# Mutating a minibinder against hydrogenase 1 maturation protease

The target is hydrogenase 1 maturation protease: MIKLVATGNRFMKDDGIAIKIAENLEQSLHQLNIEVIIGETDCQSCFFFINPEDFVFILDAFYEGAEPGSVHLFSLEEVIAQSSASFMQHDMNMIELMKLYKSEWKGCFIGVEIAEIGFGDELSPVLQEKFQEICWEVEKNIKKIIQEEITDA

The starting binder: MSAEKRALIAEVSALLAEFERLKDQMTEDEYHEANRKFIEMQGLRYRPGGSSFSDLETQTVRQLRTLRTLARGFIRVMRAELAENRGA

A model of the two together, with the target as the first chain:
């Protein structure tokens, strides 16, 4: 099965970016037979919704100092192999839970570069401006990756 | 709208008003420290930005409960910061 897990806190400005993207894309992803799992502040609960055999997209806020709103793709194997997750916005995150469970997962981490963290449910002005572009880019990459997975199967 | 949701909106509205009242009493440095502590206590990396909220009627009951918890938490941190600097 194909699943997308979006994590973050909708009340901490750009930390809610993945959740807002997932809500925007939910119907179109469902039409692609992708189950959307929105794990606001509770990544442990989200982890138990995925099965070891699933192809998993992890959508989350990301920080490497690049242009806010840029979309970054990594294989899950690539991200799990890293000893440090300094680009992760959360200290406890879905990748760490997956790593504790097993070392090999099929899927992709999708990181969205953020600008601001703060108490509020509205995105930073720059992410608000780019929101539809970001959603389009995320959806485009998901479709591309799924097509490659079907072809390789 | 349910009676439960209406009561939560009233409660959260009061908490956000208290948040703003405390913010107005703080120097920029005091607010910065409270804000940093609040963000880091949630396991997030500090990346400062403004505070802003949409209409509470757009939130679900579960989301309002989460916001209530967060608002209470930030108010507690703000009060501790003020007490440390002015009456400790």
């Amino acid at each position: 099965m194909i699943k997308l897990v979006a994590t973050g806190n909708r009340f901490m400005k750009d930390d809610g970016i993945a959740i807002k993207i997932a809500e925007n894309l939910e119907q179109s992803l469902h039409q692609l037979n992708i189950e959307v799992i929105i794990g606001e502040t509770d990544c442990q609960s989200c982890f138990f919704f995925i099965n070891p055999e699933d192809f998993v997209f992890i959508l989350d806020a990301f920080y490497e100092g690049a242009e806010p709103g840029s979309v970054h793709l990594f294989s899950l194997e690539e991200v799990i192999a890293q000893s440090s997750a300094s680009f992760m916005q959360h200290d406890m995150n879905m990748i760490e839970l997956m790593k504790l469970y097993k070392s090999e997962w099929k899927g992709c981490f999708i990181g969205v570069e953020i600008a601001e963290i703060g108490f509020g449910d509205e995105l930073s002005p720059v992410l608000q401006e780019k929101f539809q572009e970001i959603c389009w880019e995320v959806e485009k990459n998901i479709k591309k990756i799924i097509q490659e997975e079907i072809t390789d199967a | 709208m349910s009676a439960e949701k209406r009561a939560l909106i009233a409660e959260v509205s009061a908490l956000l008003a208290e948040f703003e009242r405390l913010k107005d009493q703080m120097t920029e440095d005091e607010y910065h420290e409270a804000n940093r502590k609040f963000i880091e206590m949630q396991g997030l990396r500090y990346r400062p930005g403004g505070s802003s909220f949409s209409d509470l009627e757009t939130q679900t009951v579960r989301q309002l409960r989460t916001l209530r918890t967060l608002a209470r938490g930030f108010i507690r941190v703000m009060r501790a910061e003020l007490a440390e600097n002015r009456g400790a």

All structures and binding changes described here are computed predictions, not laboratory observations.

## What do Q42→I, L67→F and A71→I do to the binder?

Prediction: They are expected to hurt badly. Binder L67, in helix 3, originally rests against target F11 and F119, while binder Q42 and A71 only graze the target. The variant has no reliable bound structure, perhaps because the added bulk crowds those rings.

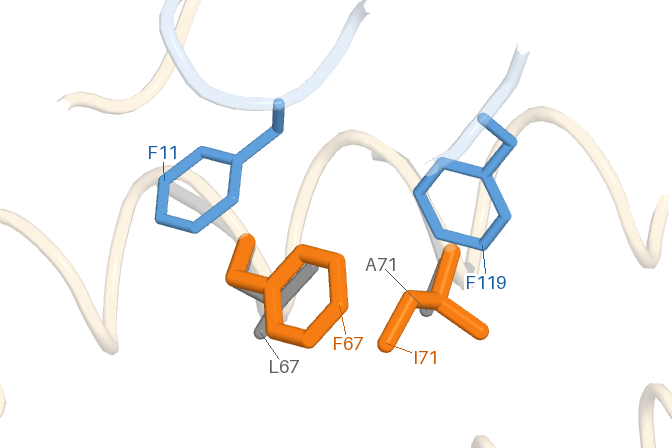
L67→F and A71→I overlaid on the starting pose near target F11 and F119, with old side chains gray, new ones orange and target residues blue. Here and below, any dashes link polar atoms that lie close in one sampled model; a bond that most other predictions lack is treated as absent in the text.

## How does Q59→Y fare?

Prediction: Little change is expected. Like glutamine, tyrosine at this binder loop position touches target F11 and hydrogen-bonds to target D121, apparently doing the same job. The starting design remains the incumbent, the best so far.

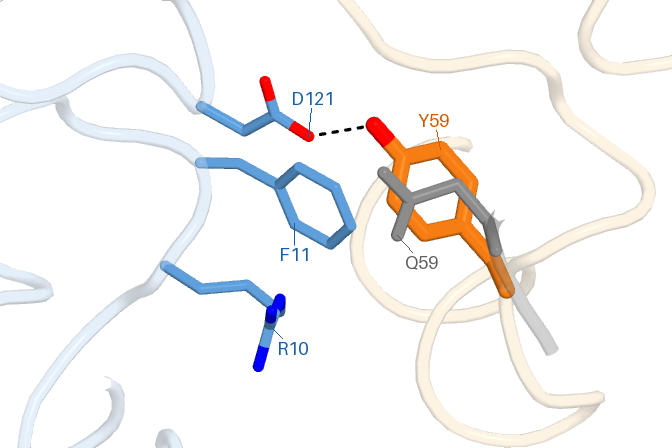
Q59→Y beside target R10, F11 and D121.

## What about S51→W, F53→T and Q63→P?

Prediction: The trio should hurt severely. In the incumbent's loop, S51 hydrogen-bonds to the backbone of target F119, and binder F53 lies against target F119 and G120. No convincing complex emerges. Disturbing that loop could be responsible, as could putting proline in helix 3.

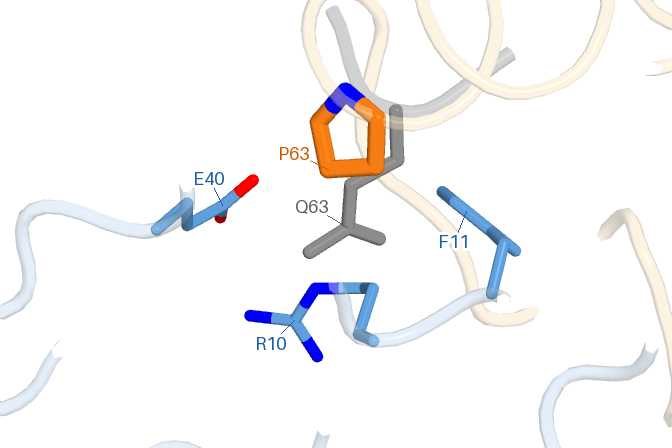
Q63→P with target R10, F11 and E40.

## What follows from T66→Q, T69→A and G73→A?

Prediction: These helix 3 mutations are expected to help, and all three enter the incumbent. Binder Q66 keeps threonine's contact with target F11, and the binder's G50 backbone gains a hydrogen bond to target K13. Positions 69 and 73 make no lasting target contact before or after. Alanine may stabilize the helix, though no mutation can be credited alone.

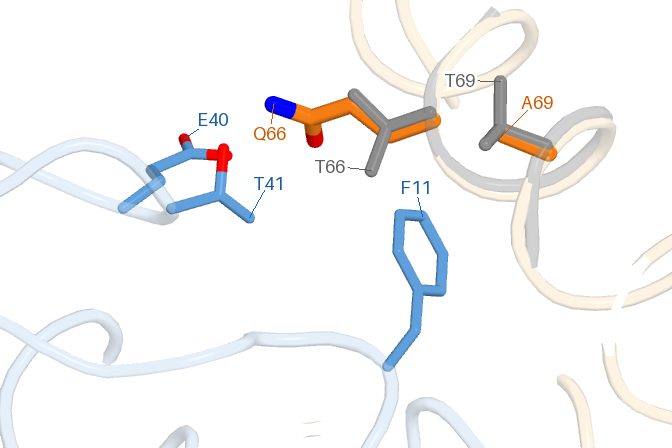
T66→Q and T69→A near target F11, E40 and T41.

## How do S54→N, Q63→W and L67→M compare?

Prediction: They are expected to hurt greatly, although much of the contact survives. Binder N54 still bonds to target D121, and binder M67 still meets target F11 and F119. Binder W63 trades target R10 for D121, while binder S52 and Q59 lose hydrogen bonds to target E122 and D121, respectively. The bulky tryptophan may disrupt this polar network.

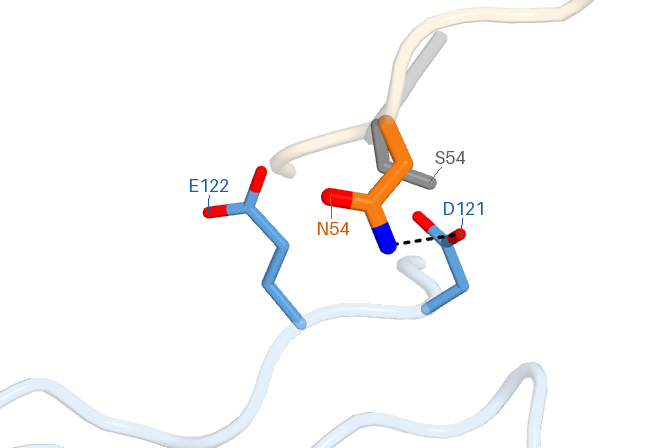
S54→N beside target D121 and E122.

## What happens with R47→L and R62→A?

Prediction: The pair should hurt sharply. Binder loop residue R47 lies against target Y63 and I117 and hydrogen-bonds to target Q89, whereas binder R62 only brushes target E40. Losing R47 seems the likelier cause, but there is no dependable complex to inspect.

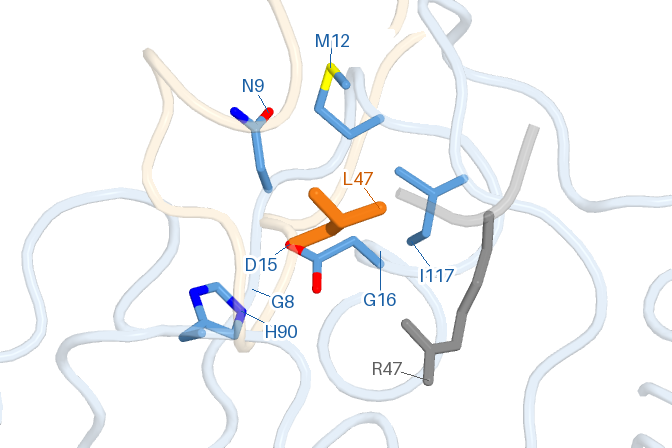
R47→L overlaid on the incumbent's pose, with target M12, D15, H90 and I117.

## Where do G43→L and L67→A lead?

Prediction: They are expected to hurt badly, leaving the binder's placement uncertain. Binder G43 makes a backbone hydrogen bond with target D91, possibly using a loop shape that leucine resists. Alanine at 67 would also remove most of the side chain touching target F11 and F119.

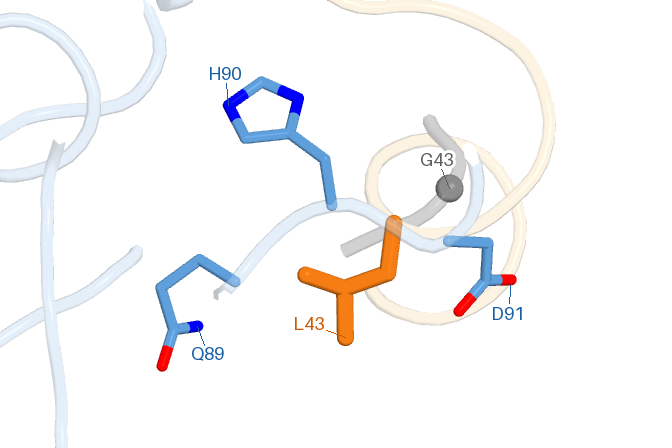
G43→L overlaid near target Q89, H90 and D91.

## What comes of L44→M, R62→F and L70→Q?

Prediction: This set should hurt greatly, and it yields no trustworthy complex. The binder's loop L44 nestles among target residues including M12, D15 and I117, while its L70 touches target F11 and F119. Reshaping one hydrophobic contact and making another polar may be too disruptive.

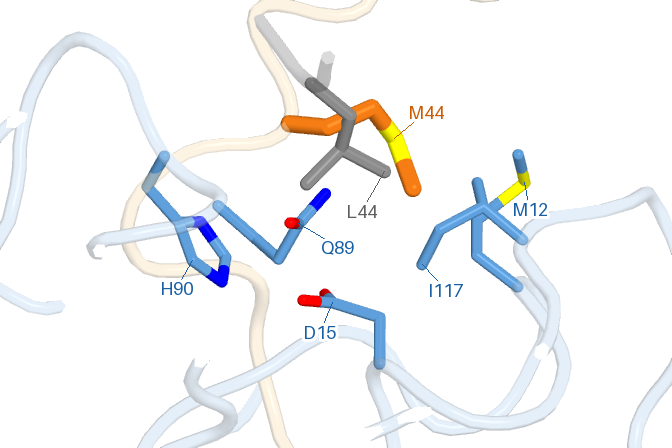
L44→M overlaid among target M12, D15, H90 and I117.

## How about Q42→K and F53→H?

Prediction: These are expected to hurt severely, with no clear binding arrangement. Lysine puts charge where binder helix 2 meets target M12, and histidine offers target F119 a more polar ring. Either could suit these nonpolar partners poorly.

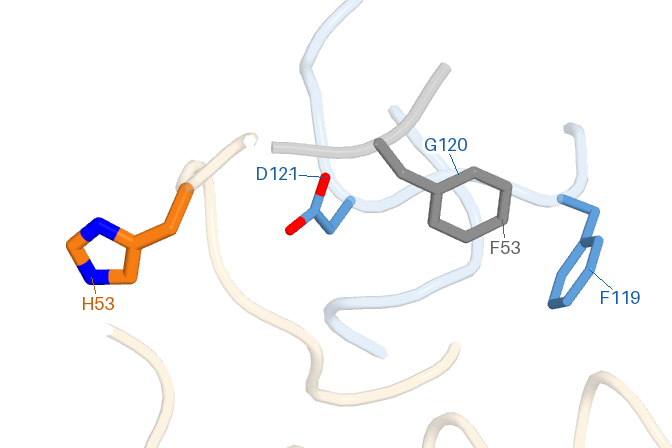
F53→H overlaid near target F119, G120 and D121.

## What does R47→F do?

Prediction: On this incumbent, it is expected to hurt badly. Phenylalanine cannot reproduce arginine's side-chain hydrogen bond to target Q89. That may matter here, but the variant cannot be placed reliably enough to tell.

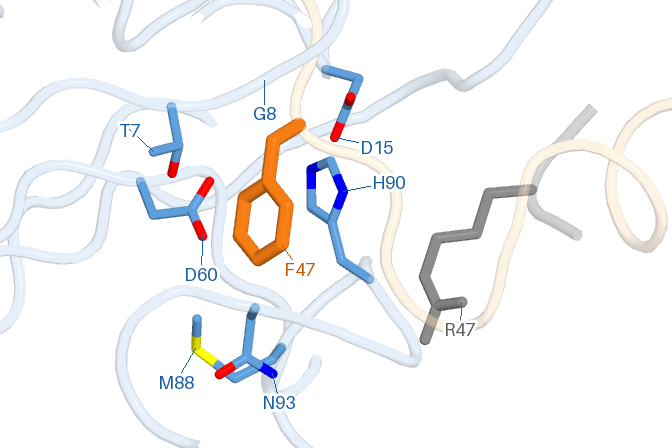
R47→F overlaid on the incumbent's pose, with target D15, M88 and H90.

## What is the effect of F53→M, Q63→L and L67→Y?

Prediction: They should hurt. The binder sits differently: its M53 and Y67 only skim target F11 and F119, and its L63 loses glutamine's contacts with target R10 and F11. Hydrophobic character apparently cannot substitute for the right shape.

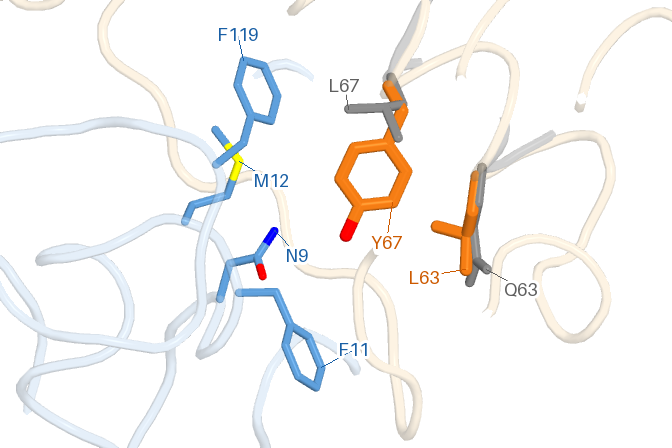
L67→Y and Q63→L near target F11, M12 and F119, with the old binder overlaid on the variant's pose.

## How does Q59→K compare?

Prediction: It is expected to be about neutral. Lysine keeps the contact with target F11 and replaces the hydrogen bond to target D121 with a salt bridge. Binder G49 loses its backbone bond to target I117, possibly offsetting any gain.

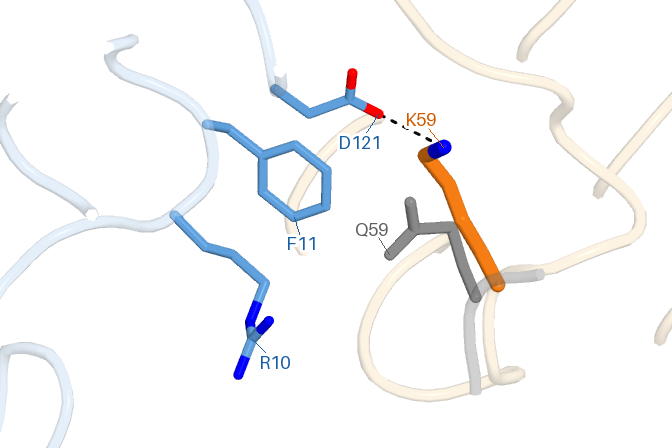
Q59→K beside target R10, F11 and D121.

## What happens with R45→Q and Q63→E?

Prediction: The pair should make little difference. Binder E63 forms a salt bridge with target R10 but sits near the like-charged target E23. Binder loop position 45 exchanges bonds to target S86, M88 and Q89 for a bond to the target's A85 backbone. Gains and losses may cancel.

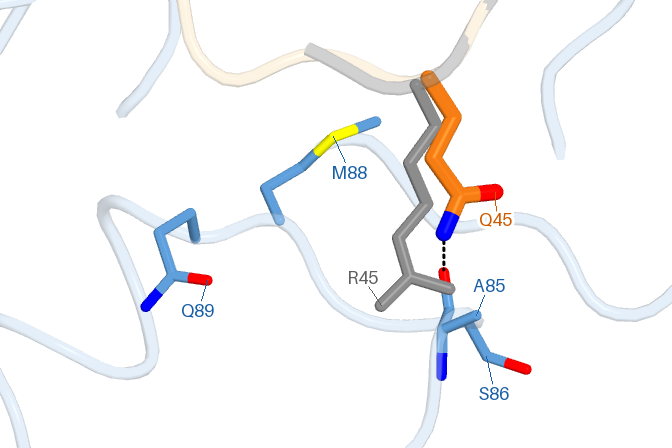
R45→Q with target A85, S86, M88 and Q89.

## What about L44→V and F53→D?

Prediction: They are expected to hurt greatly, and no credible complex results. Valine shortens the binder loop's reach toward target M12 and I117, while aspartate puts charge where a ring met target F119. Both plausibly weaken hydrophobic packing.

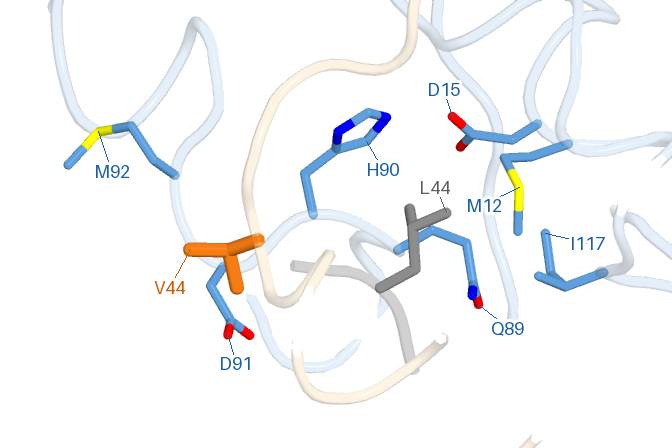
L44→V overlaid among target M12, D15, H90 and I117.

## How does I39→A fare?

Prediction: It is expected to help, and it joins the incumbent. In binder helix 2, isoleucine leans on target I117, whereas alanine merely grazes target M12. Binder N35 and Q42 gain hydrogen bonds to the target's F119 backbone and N9, respectively, and binder Y46 meets target G118. Some contacts disappear, including binder L70's with target F119, but the smaller residue may let its neighbors settle closer.

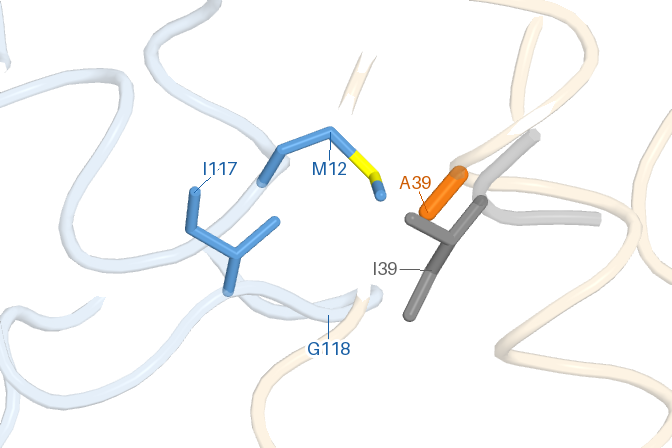
I39→A near target M12, I117 and G118.

## What does Q63→I do?

Prediction: This should hurt severely. Binder Q63 lies against target R10 and F11, and with isoleucine no well-defined complex appears. A branched, nonpolar side chain may fit poorly beside the target's arginine.

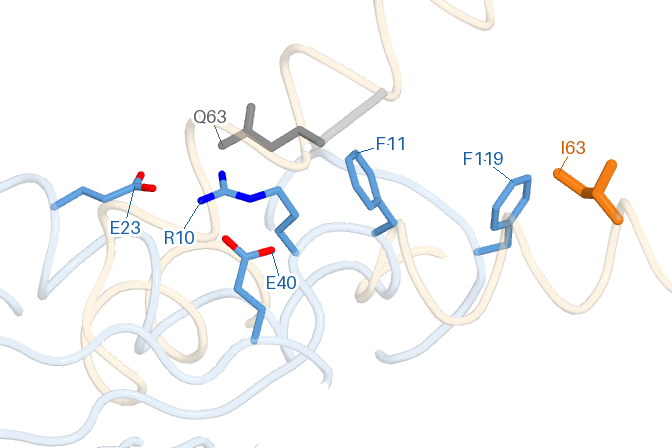
Q63→I overlaid near target R10, F11 and E23.

## What follows from L67→K?

Prediction: It is expected to hurt. Lysine keeps touching target F11 and gains a salt bridge with target D121, but both it and binder L16 lose contact with target F119. The charge pair seems a poor trade for that packing.

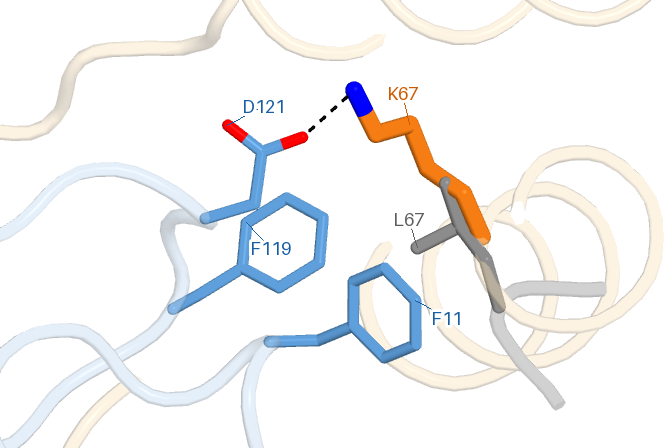
L67→K with target F11, F119 and D121.

## Where do R47→F and F74→M lead?

Prediction: Together they are expected to help, making a new incumbent. Binder F47 retains arginine's contacts with target Y63, E116 and I117, including the backbone bond, and adds target I114. In helix 3, binder M74 touches target F119 as phenylalanine did.

R47→F alone is predicted to hurt the earlier incumbent, so context seems to matter. By now arginine's bond to target Q89 is already absent, which may make it easier to replace. The reversal could stem from I39→A, F74→M or both.

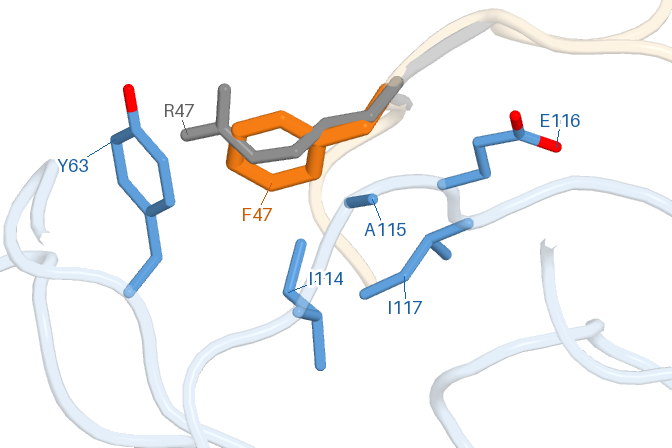
R47→F among target Y63, I114, E116 and I117.

## The design with I39→A, R47→F, T66→Q, T69→A, G73→A and F74→M

This incumbent is the best overall, with a confidently modelled interface and far better predicted binding than the start.

Its sequence: MSAEKRALIAEVSALLAEFERLKDQMTEDEYHEANRKFAEMQGLRYFPGGSSFSDLETQTVRQLRQLRALARAMIRVMRAELAENRGA

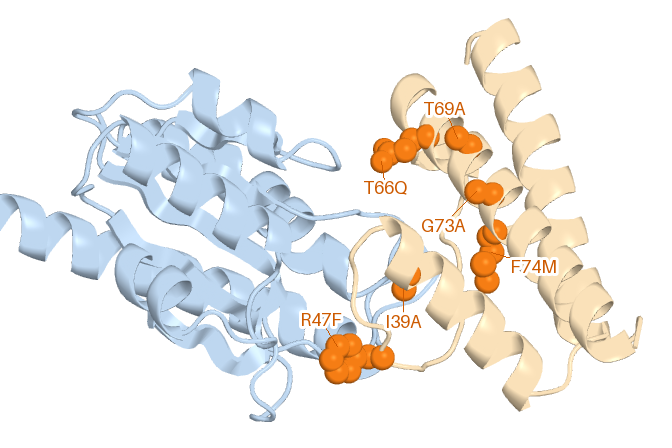
The final complex, with the target pale blue, the binder pale orange and mutated side chains as orange spheres.

## What does this target want from a binder?

The predictions favor well-fitted hydrophobic side chains around target F11, M12 and F119. Binder L16, F19, F38, F53, L67 and M74 surround target F119, binder L67 and L70 cover target F11, and binder F38 and L44 meet target M12. They also favor a small residue at binder position 39 and the helix 3 combination of Q66, A69 and A73. An aromatic ring at 47 is favored only alongside A39 and M74.

Polar contacts complete the modelled interface. The binder's loop from G50 to S54 hydrogen-bonds to target K13, F119, D121 and E122. Binder position 59 accepts glutamine, tyrosine or lysine, all able to bond with target D121, and position 63 appears to suit glutamine or glutamate.

The predictions argue against lysine at binder position 67 and isoleucine at 63. Every variant replacing binder L44, F53 or L67 also fares worse, although most carry other mutations that may share the blame.